The target is a DUF3368 domain-containing protein, or possibly one domain of it: MNYISNSSPLIAFIKKRELNLLKELFDQIFIPEAVYDELFASNEYIEQKRNLKKAIKDGWIIVKRLKNFKIGDLNLGDGENEAINLCLEINNSVLLIDEKKGRLIAKTFNIKTLGTLGILFLSQKKGLKKKDALLKNLDKLIKQNFYLSSEVILSFLKKLGSSS

The starting design is an 82-residue helical minibinder: MTPTEIATEFAEDLFEAGGESDEFDRIVREVMRDGSPELKQAFRDVLEMFADDVKNIIELEDNDELGSNMYARLQELKAIAA

Folding the sequences together gives this model.
Amino acid sequence: MNYISNSSPLIAFIKKRELNLLKELFDQIFIPEAVYDELFASNEYIEQKRNLKKAIKDGWIIVKRLKNFKIGDLNLGDGENEAINLCLEINNSVLLIDEKKGRLIAKTFNIKTLGTLGILFLSQKKGLKKKDALLKNLDKLIKQNFYLSSEVILSFLKKLGSSS
Amino acid sequence: MTPTEIATEFAEDLFEAGGESDEFDRIVREVMRDGSPELKQAFRDVLEMFADDVKNIIELEDNDELGSNMYARLQELKAIAA
Repeated sequence: MNYISNSSPLIAFIKKRELNLLKELFDQIFIPEAVYDELFASNEYIEQKRNLKKAIKDGWIIVKRLKNFKIGDLNLGDGENEAINLCLEINNSVLLIDEKKGRLIAKTFNIKTLGTLGILFLSQKKGLKKKDALLKNLDKLIKQNFYLSSEVILSFLKKLGSSS
Repeated sequence: MTPTEIATEFAEDLFEAGGESDEFDRIVREVMRDGSPELKQAFRDVLEMFADDVKNIIELEDNDELGSNMYARLQELKAIAA
């Protein structure tokens, strides 16, 4: 099975400091040139992006150039469009993608997708997420948000709406 | 952050903290009871996408009891969120 990634799952695992989990799950990942460009256009997560550069240098994240665009304007971002077209060039492919519109379009081409939540479930199912890490995350959540109610969620939304 | 980004990050954090516990399910029920229309829709979208992911994992990994159990759990939550 060949795994092709859009930007969003890679960014999510860079933020979590768990990029190597993708190597353990998938062994190697392909990204189109547009996804590479998106990942390095931002100045965010500079320190964590050193791990992304190392993954490319070590050859488990492979930048692929499309030979031909089989499908033209999909009304998607360049990264998503190239990722879907790369899945059509590479047989037996799975697309790693979180964006709803891109996922829906991939389904019309019979491309299987996995998002960040599915990848986390797969890692837990395979025993790659240790029990101690889960307990630490639970303890952190309890200390930071004593109540996991919709009122707490609504409070976060009000604060985020004010800053945007 | 959009409502979908907020819902996704909450779901990821809750799942990592105790995805096999009732805590994730309880938060979904509370959002559907008390959340804004935008937040409710964001959680519906997250549930739909996560269920699709689990379905794809089941198809990729033959004889997947853990995947089947998770899929059934997500279908119950989707019904509550409908």

The target's site centres on a helix bearing Leu117, Gly118, Leu120 and Phe121, bordered by a loop running through Lys112 to Gly115 and by positive residues such as Arg103 and Lys125. The binder meets it mainly with helices 1 and 3. All structures and outcomes here are computed by comparing predicted interfaces, not measured. Each round mutates the template, the best binder so far.

Q: What happens with Asp53 to Phe, Val54 to Tyr and Glu59 to Asp, all in helix 3?

A: The combination is predicted to be severely damaging. In the template, Asp53 forms a salt bridge with target Arg103 and hydrogen bonds to the backbone of Gly115 and Gly118. Binder Val54 rests on target Phe121, and binder Glu59 pairs with target Lys112. The variant cannot be placed reliably, so lost polar bonds and crowding are only plausible explanations.

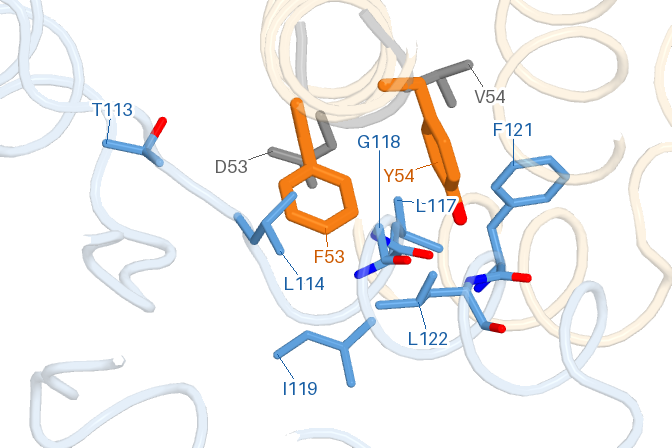
Asp53 to Phe and Val54 to Tyr are overlaid on the template's pose near target Gly118 and Phe121, with old side chains gray, new ones orange and target residues blue. These views use one predicted model apiece and draw its polar contacts as dashes; a bond that most other predictions lack is treated as absent in the text.

Q: What about Ile6 to Met, Glu16 to Met and Phe50 to Ile?

A: These are predicted to be tolerated, and the template stays. Position 6 has no lasting contact either way. Met16, in helix 1, gives up salt bridges to target Lys16 and Lys129 but lies against Lys129 and Lys131. Binder Ile50, in helix 3, keeps target Leu117 while losing Gly118 and Phe121, suggesting that a smaller hydrophobic side chain can serve.

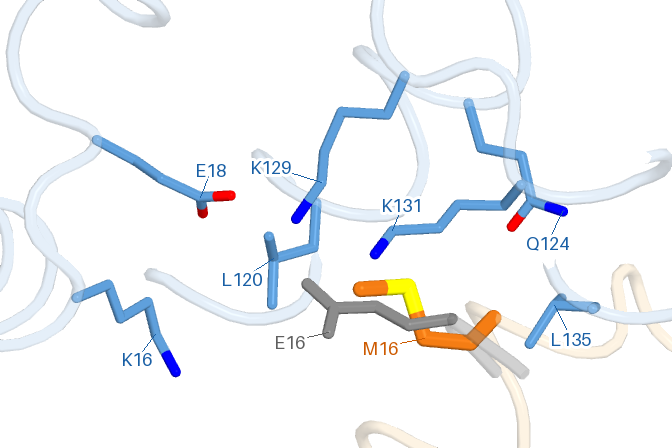
Glu16 to Met is shown with target Lys16, Gln124, Lys129 and Lys131.

Q: How do Glu12 to Phe, Phe15 to Val and Asp53 to Glu fare?

A: The variant is about as likely to bind, by the model, and is not kept. In helix 1, Phe12 adds target Leu120, while Val15 still reaches target Leu120 and Phe121. Binder Glu53 loses the salt bridge but preserves both hydrogen bonds to the target backbone, which may be the acid's more important job.

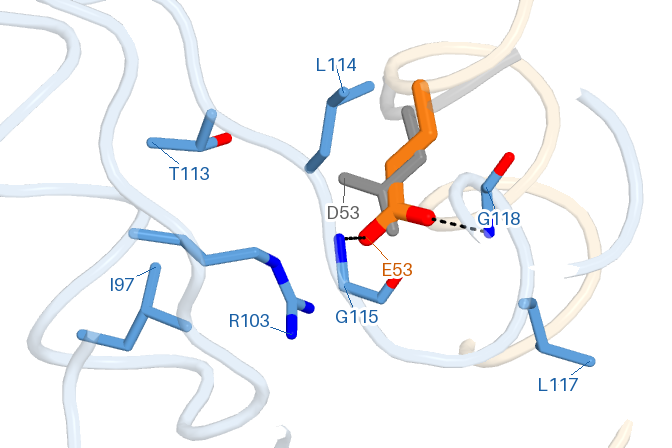
Asp53 to Glu appears beside target Arg103, Gly115 and Gly118.

Q: What follows from Glu16 to Asp, Met49 to Arg and Asp52 to Thr?

A: This is a poorer predicted binder. Asp16 trades its salt bridges for contact with target Leu134. In helix 3, Thr52 loses the pairing with target Lys107, and Arg49 puts a positive charge against target Arg103. Making this helix less negative probably suits the basic rim badly.

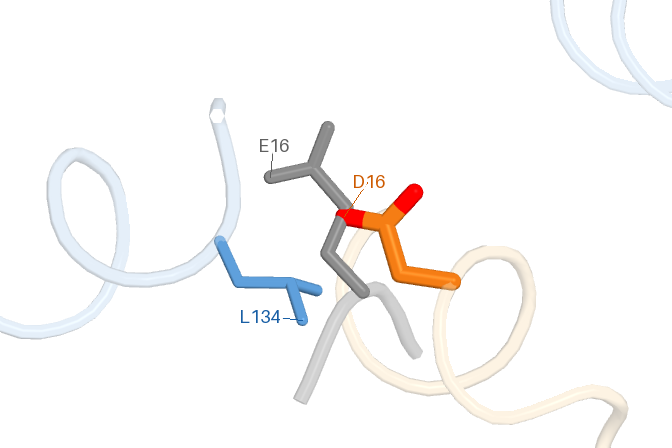
Glu16 to Asp is drawn near target Leu134, with the old binder overlaid on the new pose.

Q: And Val31 to Trp, Asp53 to Thr and Asn56 to Trp?

A: The variant underperforms badly in silico. The tryptophans add contacts, Trp31 with target Phe146 and Trp56 with target Val94 and Leu114. However, binder Thr53 keeps only a hydrogen bond to target Arg103 and contact with Leu114. Losing its bonds to the target backbone may outweigh the extra packing.

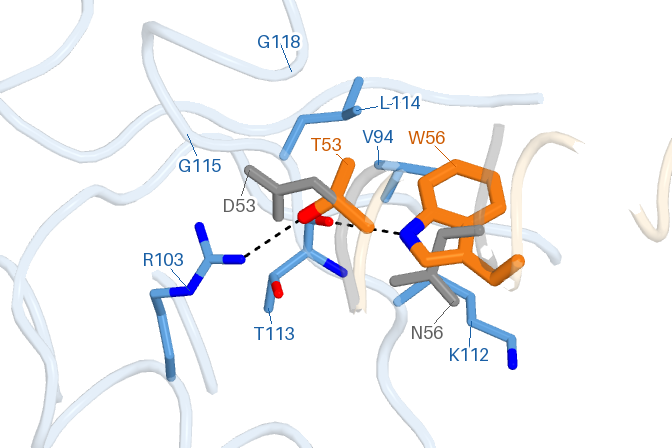
Asp53 to Thr and Asn56 to Trp are shown with target Val94, Arg103, Lys112 and Leu114.

Q: What do Arg26 to Met, Asp34 to Tyr and Asp53 to Ala do?

A: By the model, the design becomes far less likely to bind. No dependable arrangement emerges. The two helix 2 positions have no lasting target contact in the template, so suspicion falls on Ala53, whose methyl group cannot accept hydrogen bonds.

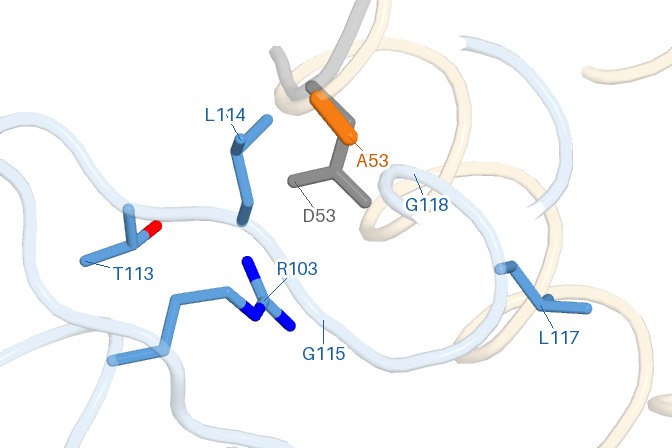
Asp53 to Ala appears with target Arg103, Gly115 and Gly118.

Q: How about Glu16 to Asn, Val46 to Leu and Phe50 to Met?

A: The set is predicted to be harmless, leaving the template in place. Asn16 hydrogen bonds to target Lys129 in place of the salt bridges. Binder position 46 still only grazes target Leu117, and Met50 now does likewise. Again, neither the charge at 16 nor the ring at 50 looks essential.

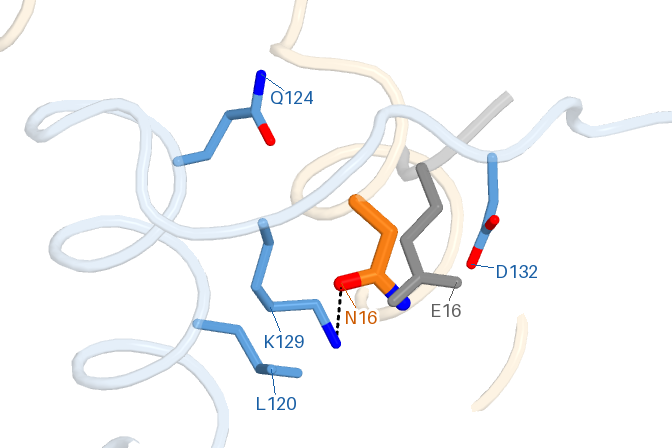
Glu16 to Asn is drawn near target Gln124 and Lys129, with the old binder overlaid on the new pose.

Q: What comes of Glu12 to Asp, Glu30 to Phe and Phe50 to Tyr?

A: The result is a much poorer predicted binder. The shorter Asp12 loses target Thr116 and hardly reaches Leu117, while binder Phe30, in helix 2, picks up target Ser150 and Ile153. Binder Tyr50 loses target Gly118 and Phe121. Ile50 did too without penalty, so if this position contributes, the added hydroxyl may fit the hydrophobic patch poorly.

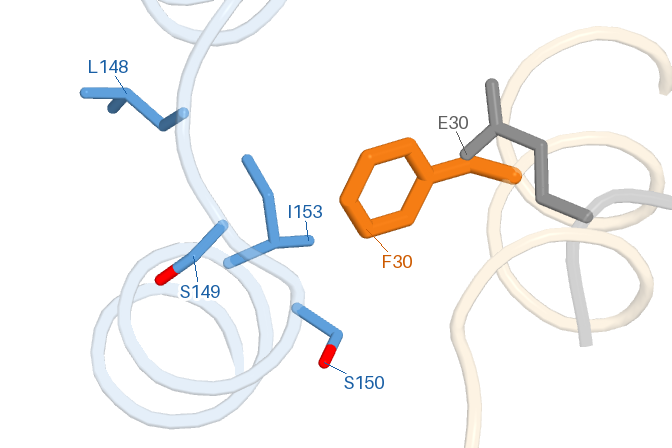
Glu30 to Phe is shown with target Ser149, Ser150 and Ile153.

Q: What is the effect of Phe10 to Trp, Ser36 to Tyr and Leu60 to Glu?

A: Together they are predicted to be harmful. Trp10, in helix 1, loses target Phe156, while Tyr36, in a binder loop, finds target Leu160. In helix 3, Glu60 replaces packing against target Val94 and Lys112 with a salt bridge to that lysine, possibly a poor exchange.

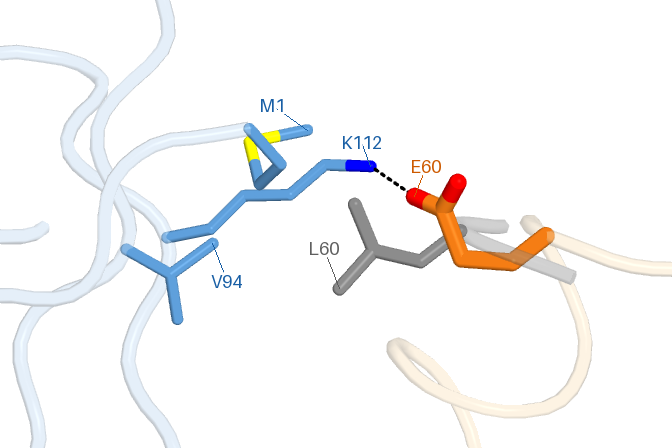
Leu60 to Glu appears beside target Met1, Val94 and Lys112.

Q: What does Glu30 to Arg do alone?

A: It performs about equally in silico, and the template stands. Glu30 only brushes target Ser149, and Arg30 only brushes target Glu151 and Val152. Charge seems to matter little at this edge.

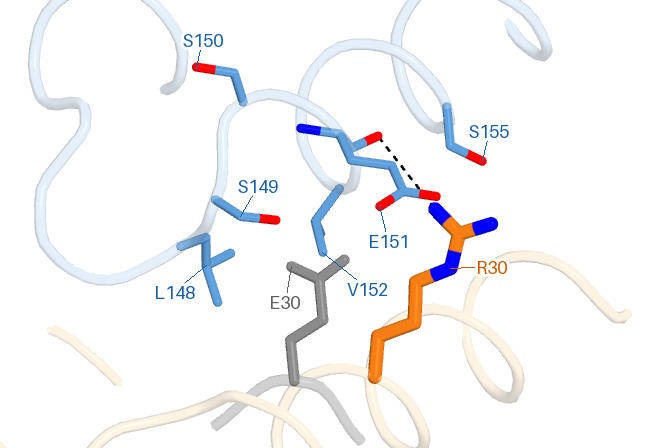
Glu30 to Arg is shown with target Ser149, Glu151 and Val152.

Q: And Leu60 to Gln alone?

A: This mutation is predicted to be damaging. Gln60 loses target Val94 and scarcely reaches Lys112. Here the position is isolated: leucine probably suits the valine and the lysine's hydrocarbon stem better than a polar side chain does, which also fits the Glu60 round.

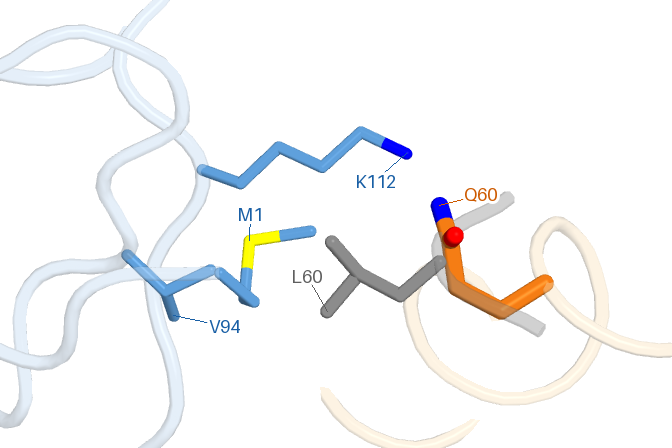
Leu60 to Gln is drawn with target Met1, Val94 and Lys112.

Q: How does Leu39 to Ile, in helix 3, fare?

A: It outperforms the template in silico and replaces it. Neither side chain holds a target contact, so local contacts do not explain the gain. The binder shifts, bringing its Thr8, Glu9 and Glu61 against target Leu117, Asn137 and Leu122, respectively.

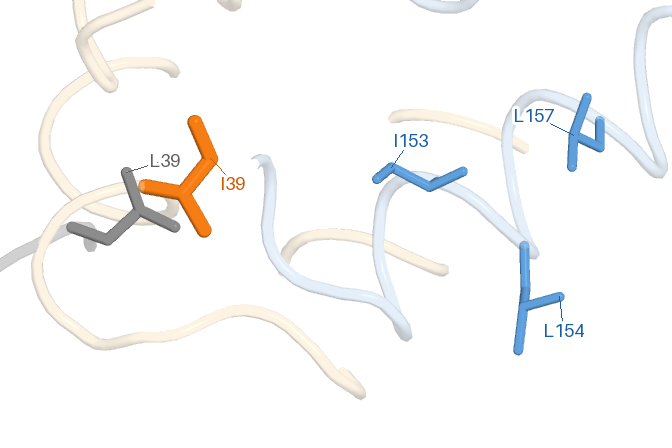
Leu39 to Ile is shown with target Ile153, Leu154 and Leu157.

Q: What happens with Ile39 to Leu, Asp62 to Gly and Gly67 to Ser?

A: The trio is predicted to be advantageous and becomes the template. Position 39 reverts, still without lasting contact. In the loop before helix 4, Asp62 merely grazed target Lys125, whereas Gly62 makes a backbone hydrogen bond to it. Binder Ser67, in helix 4, bonds to the same lysine and rests on target Phe121, which Gly67 hardly reached. Glycine's flexibility may help the loop settle around the lysine, though the contributions cannot be separated.

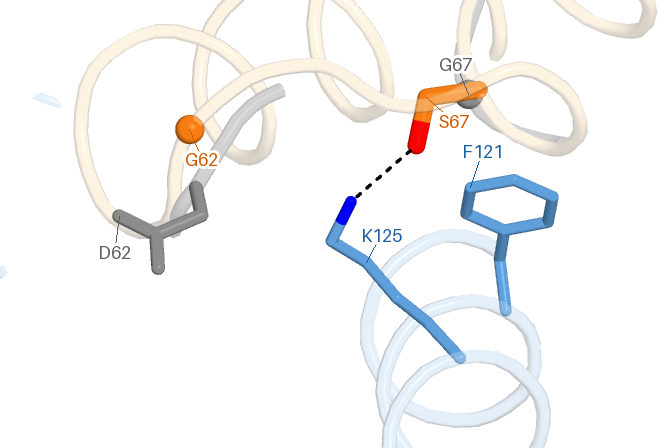
Gly67 to Ser and Asp62 to Gly appear near target Phe121 and Lys125, with the old binder overlaid on the new pose.

Q: What about Asp13 to Ser, Phe50 to Gln and Asp64 to Gln?

A: This variant is less likely to bind, by the model, and is dropped. Ser13, in helix 1, loses target Lys140 and Gln144. Binder Gln50 still touches target Leu117, but with a polar side chain, and binder Gln64 turns the loop's salt bridge with target Lys125 into a hydrogen bond. Any of these could contribute.

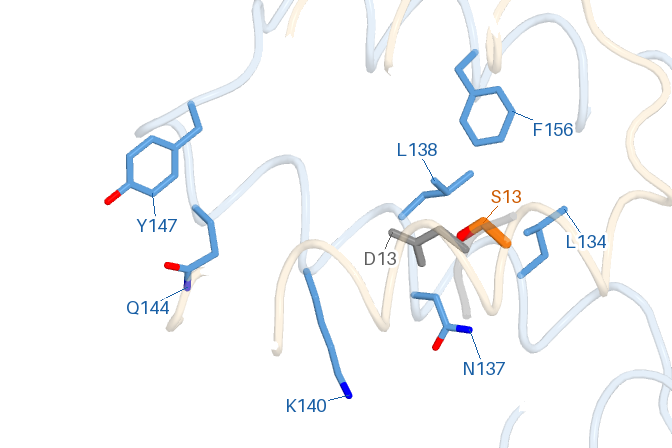
Asp13 to Ser is shown with target Asn137, Lys140 and Gln144.

Q: How do Ala11 to Leu, Phe15 to Met and Asn56 to Leu fare?

A: They are predicted to be helpful, and all three are kept. Leu11 offers target Leu117 a larger side chain. Binder Met15 adds target Leu117, retains Leu120 and Phe121, and makes a backbone hydrogen bond with Gln124. Binder Leu56 stays against target Lys112 but loses the hydrogen bond to Thr113. Fuller hydrophobic coverage by helix 1 may explain the shared gain.

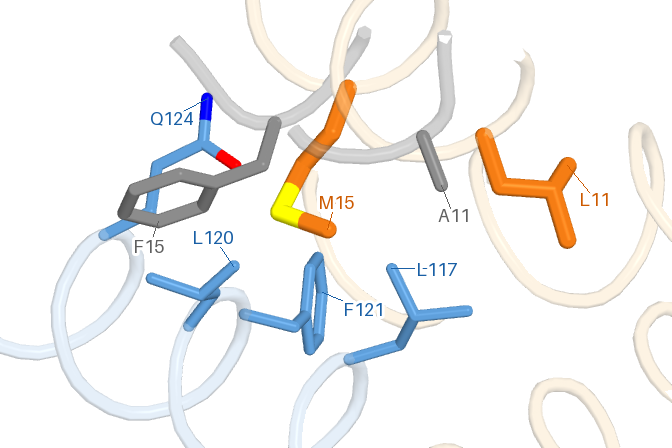
Phe15 to Met and Ala11 to Leu are drawn with target Leu117, Leu120, Phe121 and Gln124.

That variant is the best overall and a far better predicted binder than the start, differing by Leu11, Met15, Leu56, Gly62 and Ser67: MTPTEIATEFLEDLMEAGGESDEFDRIVREVMRDGSPELKQAFRDVLEMFADDVKLIIELEGNDELSSNMYARLQELKAIAA

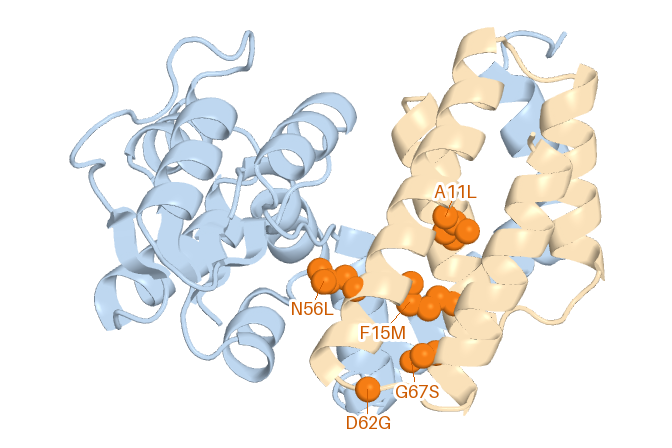
The whole final complex shows the target in pale blue and the binder in pale orange, with side chains that differ from the start as orange spheres.

For this target, the predictions favor an acid at binder position 53, Asp or Glu, that can hydrogen bond to the backbone of target Gly115 and Gly118. Around it they favor hydrophobic side chains: binder Leu11, Met15, Phe50, Val54 and Ile57 cover the target surface from Leu114 to Leu122, and binder Leu60 lies along target Lys112. Near target Lys125, they favor the binder's combination of flexible Gly62, acidic Asp64 and small, polar Ser67. Binder positions 16 and 30 appear to need no particular charge.

The clearest thing to avoid is a polar replacement for binder Leu60. On evidence from combined mutations only, the predictions also disfavor removing the acid at binder position 53, placing Tyr or Gln at 50, and making helix 3 more positive where it faces target Arg103 and Lys107.